# Mutating a nanobody against a bacterial acyl carrier protein

Target, acyl carrier protein: MNERNNLSNTSNAANDNVVLADLGTMIREVIGEEWAEDVPIEMETSFAKDLELESIEFVALAERLKEKFGKEVDFAGWLGSMELEQILQLRVGQLVEFIVRCNSASPTA

Starting nanobody (residues numbered sequentially): DVQLQASGGGSVQAGGSLRLSCVASQNISRFIVVGWYRQVPGSQRERVALIHRDSAHYAGSVEGRFTISRDNAKNSIYLQMNNLKPEDSAVYYCRAIRRSSYWGQGTQVTVSS

A model of the two together, with the target as the first chain:
Amino acid sequence: MNERNNLSNTSNAANDNVVLADLGTMIREVIGEEWAEDVPIEMETSFAKDLELESIEFVALAERLKEKFGKEVDFAGWLGSMELEQILQLRVGQLVEFIVRCNSASPTA
Amino acid sequence: DVQLQASGGGSVQAGGSLRLSCVASQNISRFIVVGWYRQVPGSQRERVALIHRDSAHYAGSVEGRFTISRDNAKNSIYLQMNNLKPEDSAVYYCRAIRRSSYWGQGTQVTVSS
Repeated sequence: MNERNNLSNTSNAANDNVVLADLGTMIREVIGEEWAEDVPIEMETSFAKDLELESIEFVALAERLKEKFGKEVDFAGWLGSMELEQILQLRVGQLVEFIVRCNSASPTA
Repeated sequence: DVQLQASGGGSVQAGGSLRLSCVASQNISRFIVVGWYRQVPGSQRERVALIHRDSAHYAGSVEGRFTISRDNAKNSIYLQMNNLKPEDSAVYYCRAIRRSSYWGQGTQVTVSS
């Protein structure tokens, strides 16, 4: 019996793309430099390795996340639950998934 | 501190080809984006071709005619320009991006009809 080719067409995948686009905008605004416009921001993008974000930029990002998605997106608490090595390897996609999980637990309306 | 040295410009007739080269003073594999831009006097610098990871991206006006590549062993970025048109005349700049941006000095391309 051939399994059907089940593409990842879940509602989570669609939400991931919308959140990724919003994060891309926020990250470029937080960096605030012209070169950021020419850097693609994708699920695989590393905050430390690819973007080299610094502490002040993470703080600014946390503030923008709270403004956009509400207090339910506790970015600082989420980072605080990680080991340092995990934070240094953090990808944009992991933040996307975190935001989607927070929105599922506390739907906006 | 990264230096980029662009070369390979020149004059050709429409329909001709040129190959631009850009040699970096440091290992180009460390940059998240490398590419070529161009500028005519009085206009803003425009993107021509970029490499991000292993994917090439082109401006619509050059797609199918231009090919960007890089050679990490030679620390070099290339732009092969085929079927050149007068509107491709510009100063071409190479660029490398990692948490900041580095530009080559430019190389003039002139395409006569």

None of these nanobodies was made or assayed, so every structure and binding effect below is a computed prediction.

## 1. S101→N

In the nanobody's CDR3 loop, S101 only grazed the target's W35. The model rated the asparagine mutant far less likely to bind than the starting design. It found no reliable pose, so contacts could not explain the drop, though the larger side chain may have been hard to accommodate.

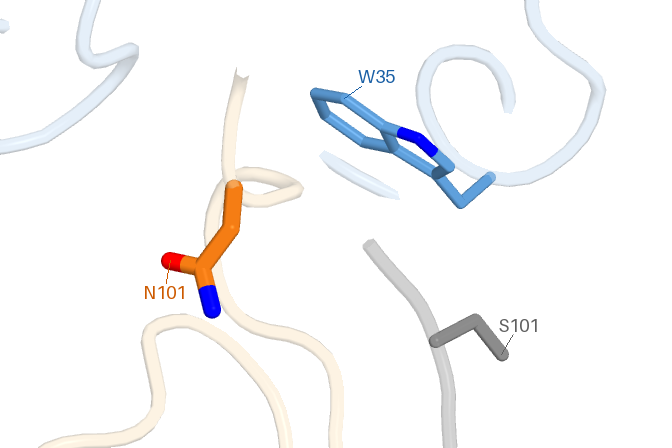
S101→N overlaid on the earlier pose, with the old side chain gray, the new one orange and target W35 blue. Only one of the repeated predictions is pictured each time, with dashes for its possible hydrogen bonds; the text follows the consensus of the predictions, so the two can differ.

## 2. R95→F

R95, also in CDR3, formed salt bridges with target E34 and D38 and rested against W35. With phenylalanine, predicted binding became far less likely. No convincing complex emerged, plausibly because a neutral ring cannot replace arginine's pairing with acidic side chains.

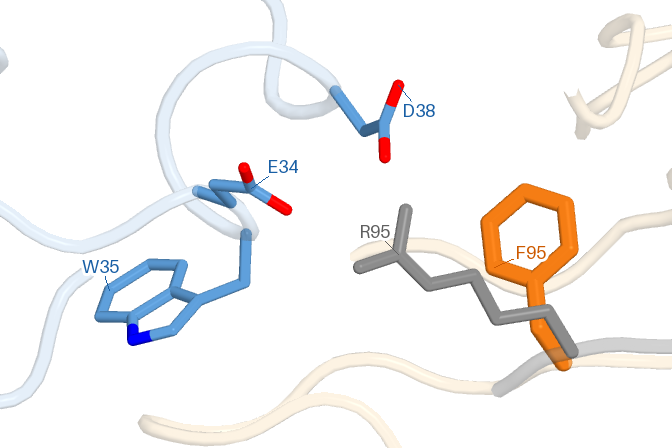
R95→F beside target E34, W35 and D38.

## 3. R95→Y

Tyrosine was next to replace the arginine that bridged target E34 and D38. This mutant, too, was far less likely to bind, by the model. Its placement was uncertain, suggesting that a hydrogen-bonding hydroxyl was no substitute for positive charge.

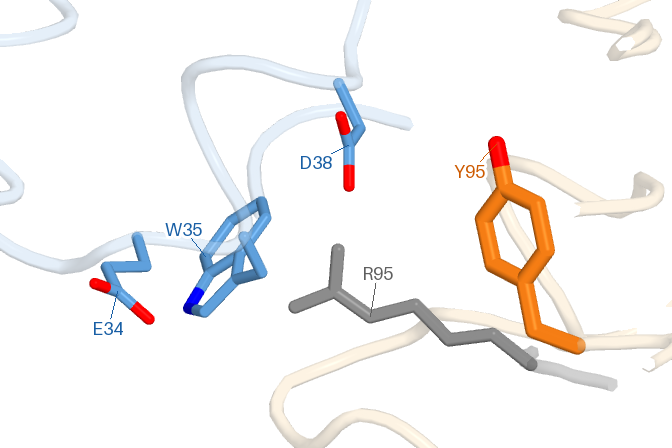
R95→Y with target E34, W35 and D38.

## 4. R99→Y

CDR3's R99 lay against target W35 and E52 and made salt bridges to E54 and E57. Tyrosine sharply lowered the modelled likelihood of binding, leaving the starting design ahead. No dependable pose was found; removing a positive charge from this glutamate cluster was the probable cause.

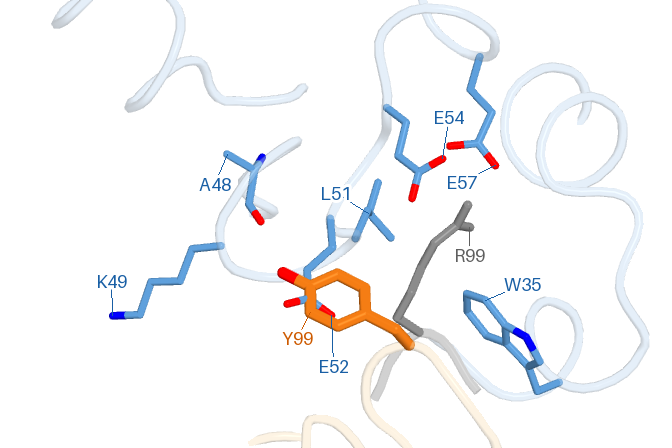
R99→Y overlaid on the earlier pose, near target W35, E52, E54 and E57.

## 5. S100→G

S100 in CDR3 had only glancing contact with target W35. The glycine mutant was far more likely to bind, by the model, and became the best design so far.

G100 still just brushed W35, but the nanobody's Y37 now packed against target D38, and its R99 against E54. Glycine permits backbone angles that other residues disfavor, so it may have helped the loop settle onto the target.

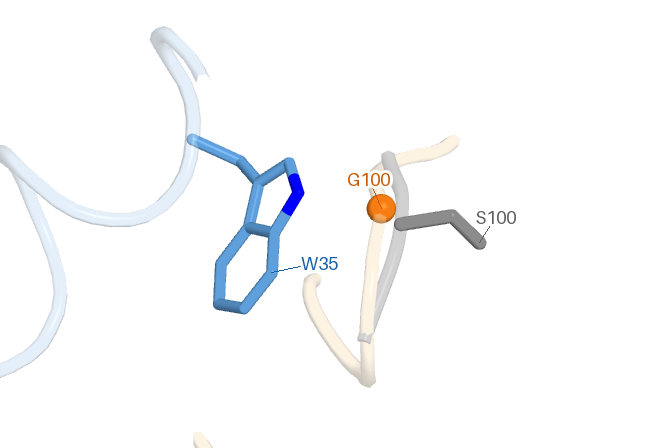
S100→G next to target W35.

## 6. I32→S

In CDR1, I32 nestled against target V39 and D50. Serine made the nanobody less likely to bind than the S100→G design, according to the model. S32 reached D50 but not V39, and the nanobody's R47 stopped packing against target D38. A small polar residue probably covered the greasy valine poorly.

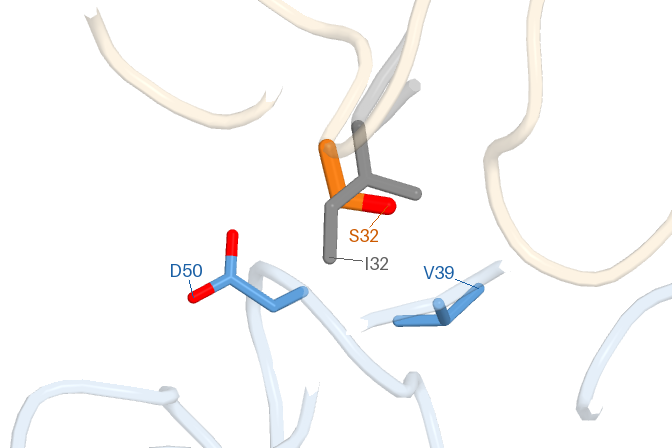
I32→S with target V39 and D50.

## 7. R95→W

Tryptophan replaced the nanobody's R95, which had paired with target E34 and D38 and touched W35. The model judged binding far less likely than for the best design so far, and offered no trustworthy pose. As with the smaller rings, aromatic surface apparently could not make up for lost charge.

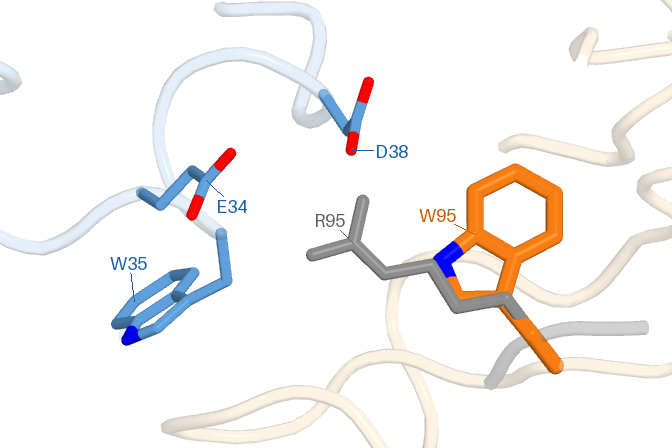
R95→W alongside target E34, W35 and D38.

## 8. R53→G

R53 in CDR2 formed a salt bridge with target D50 and hydrogen-bonded to the backbone of E44. Its glycine mutant came out less likely to bind in the model. G53 made no lasting contact, and although the nanobody's L50 gained packing against target D38, that seemed too little to offset the missing polar links.

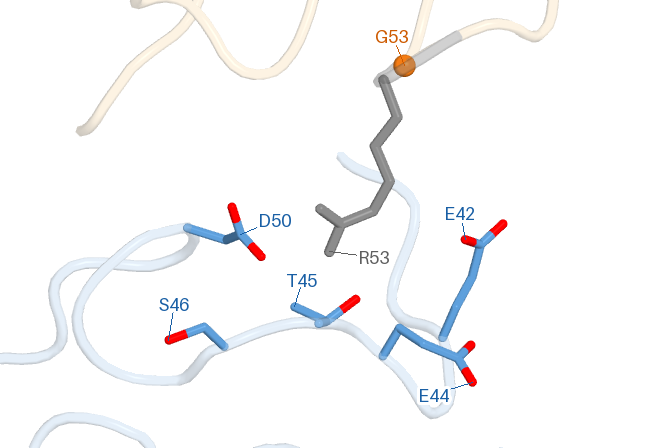
R53→G near target E44 and D50.

## 9. S101→V

The CDR3 serine that skimmed target W35 was changed to valine. Binding was predicted to be far less likely than with S100→G alone, and no credible pose remained to explain why. Since polar asparagine and nonpolar valine had both fared badly, size or loop shape may have mattered more than polarity.

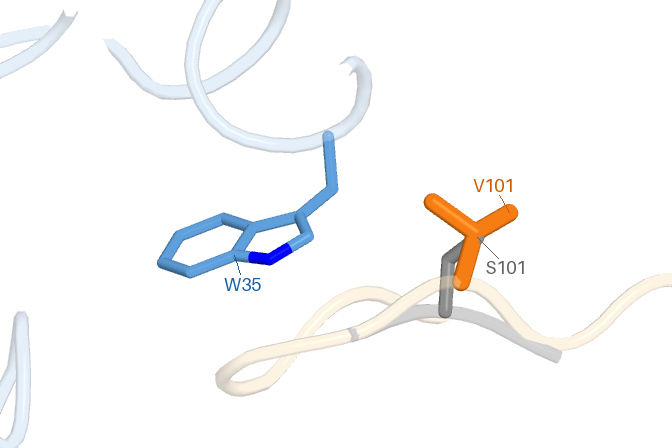
S101→V beside target W35.

## 10. L50→F

L50 in CDR2 made only marginal contact with target D38. Phenylalanine left the nanobody more likely to bind, by the model, so S100→G + L50→F became the best design so far.

F50 packed against target P40, and the nanobody's I97 gained contact with D38 and V39. In the framework, R47 traded its salt bridge with D38 for a hydrogen bond to that residue's backbone, while Y37 lost its packing there. Aromatic rings sit well against proline, which may explain the gain, though the neighboring shifts could have contributed.

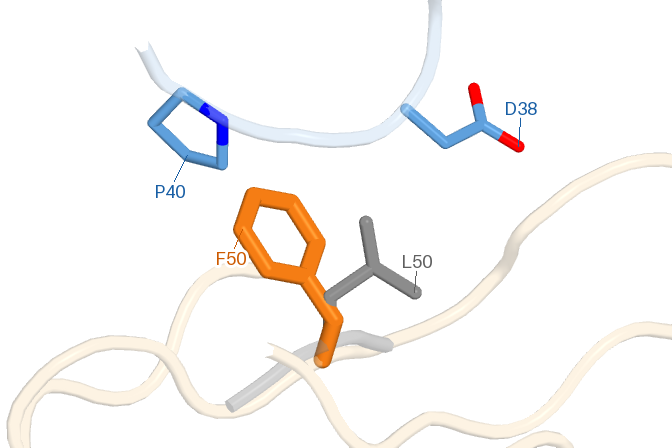
L50→F with target D38 and P40.

## 11. V33→F

CDR1's V33 sat against target V39. Compared with the best design so far, the phenylalanine mutant was far less likely to bind in the model.

F33 touched P40 instead. The nanobody's R95 gained packing on target D38 but lost its salt bridge to E34, and both R47 and I97 stopped packing against D38. The ring was probably too bulky for the valine's place and disturbed its neighbors.

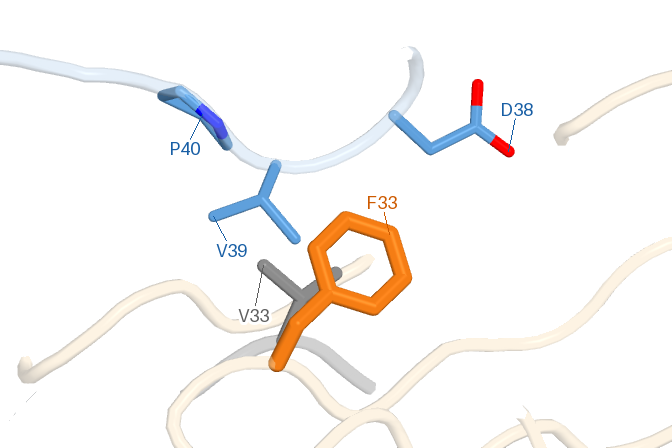
V33→F near target D38, V39 and P40.

## 12. R98→Y

R98 in CDR3 lay along target E52, formed a salt bridge with it and hydrogen-bonded to the backbone of K49. The model's likelihood of binding fell steeply with tyrosine.

Y98 still packed against E52 and hydrogen-bonded to it, and the nanobody's S101 gained contact with target W35. The salt bridge and the K49 link were gone, however, suggesting that a neutral partner for E52 was not enough.

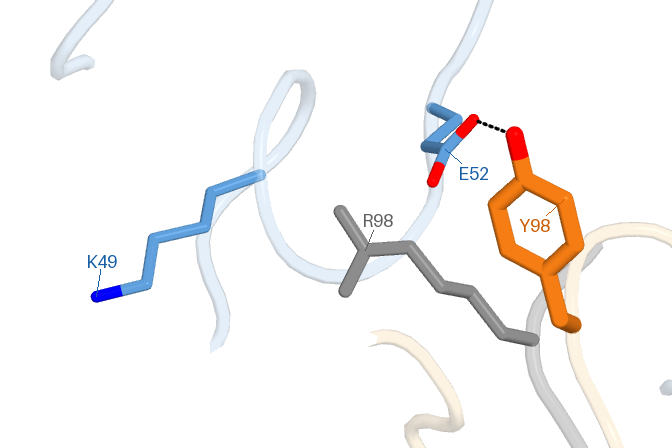
R98→Y with target K49 and E52.

## 13. S29→L

S29 in CDR1 had no persistent contact with the target. By the model, the leucine mutant was about as likely to bind as the best design so far, and it was not kept.

L29 also stayed clear of the target, which probably explains its tolerance. The nanobody's R95 lost its salt bridge to target E34, and R98 its bond to K49's backbone, so those links may not have been essential.

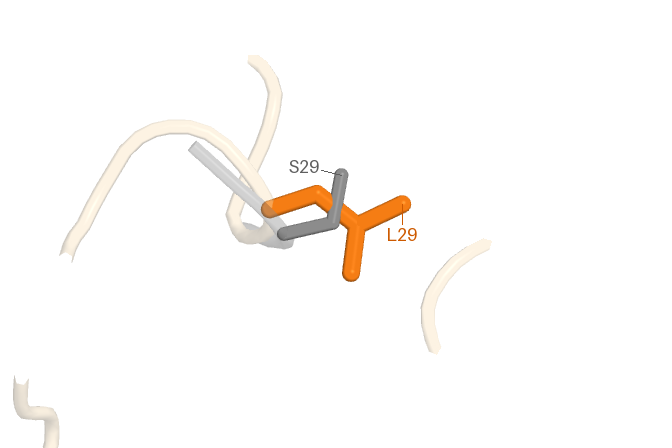
S29→L, with no target residue near enough to draw.

## 14. H52→F

H52 in CDR2 leaned on target P40. With phenylalanine, the nanobody was predicted to be less likely to bind. F52 kept the P40 contact and added E42, so lost packing did not explain the result. A nonpolar ring may have suited the nearby glutamate less well than histidine did.

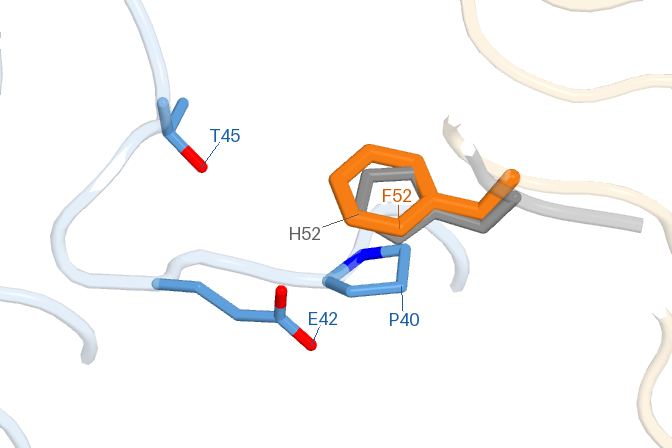
H52→F beside target P40, E42 and T45.

## 15. R95→E

Glutamate reversed the charge of the nanobody's R95, still salt-bridged to target E34 and D38 in the best design so far. The model found this mutant far less likely to bind and could not place it with confidence. Repulsion between acidic groups presumably compounded the loss of arginine's attraction.

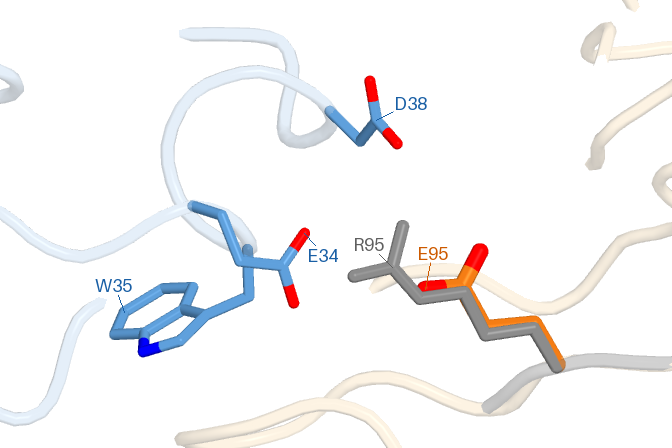
R95→E overlaid on the earlier pose, with target E34, W35 and D38.

## 16. R95→D

The shorter acid, aspartate, replaced the same arginine opposite target E34 and D38. Again, binding was far less likely by the model, with no reliable pose. Every replacement at position 95, aromatic or acidic, had removed the positive charge, making that the simplest shared explanation.

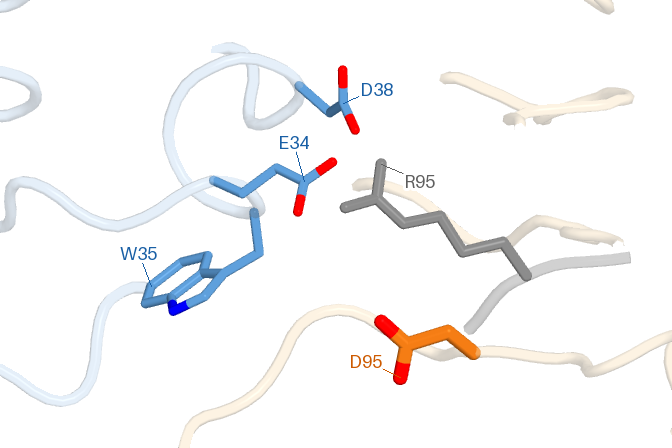
R95→D with target E34, W35 and D38.

## The resulting design

The best design overall carried S100→G + L50→F. It was far more likely to bind than the starting nanobody, by the model, although its predicted interface was only moderately confident.

Final sequence: DVQLQASGGGSVQAGGSLRLSCVASQNISRFIVVGWYRQVPGSQRERVAFIHRDSAHYAGSVEGRFTISRDNAKNSIYLQMNNLKPEDSAVYYCRAIRRGSYWGQGTQVTVSS

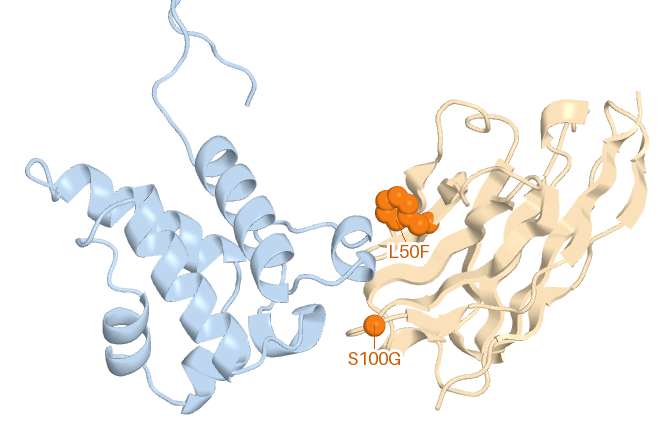
The final complex, with the target pale blue, the nanobody pale orange and the mutated side chains as orange spheres.

## What this target wants from a binder

The predictions favored positive charge against this acidic surface: nanobody R95 facing target E34 and D38, R98 facing E52, R99 facing E54 and E57, and R53 facing D50. Lysine was never tried, so charge was not separated from arginine's particular shape.

They also favored well-fitted hydrophobic cover. The nanobody's I32 and compact V33 met target V39, while aromatic F50 and the more polar H52 met P40. Nanobody I97, Y37 and R47 surrounded target D38 but were never mutated. Beside target W35, the model preferred small CDR3 residues, glycine at 100 and serine at 101.

The predictions argued against replacing the interface arginines with neutral or acidic residues, shrinking I32, enlarging V33 or S101, and putting a nonpolar ring at 52.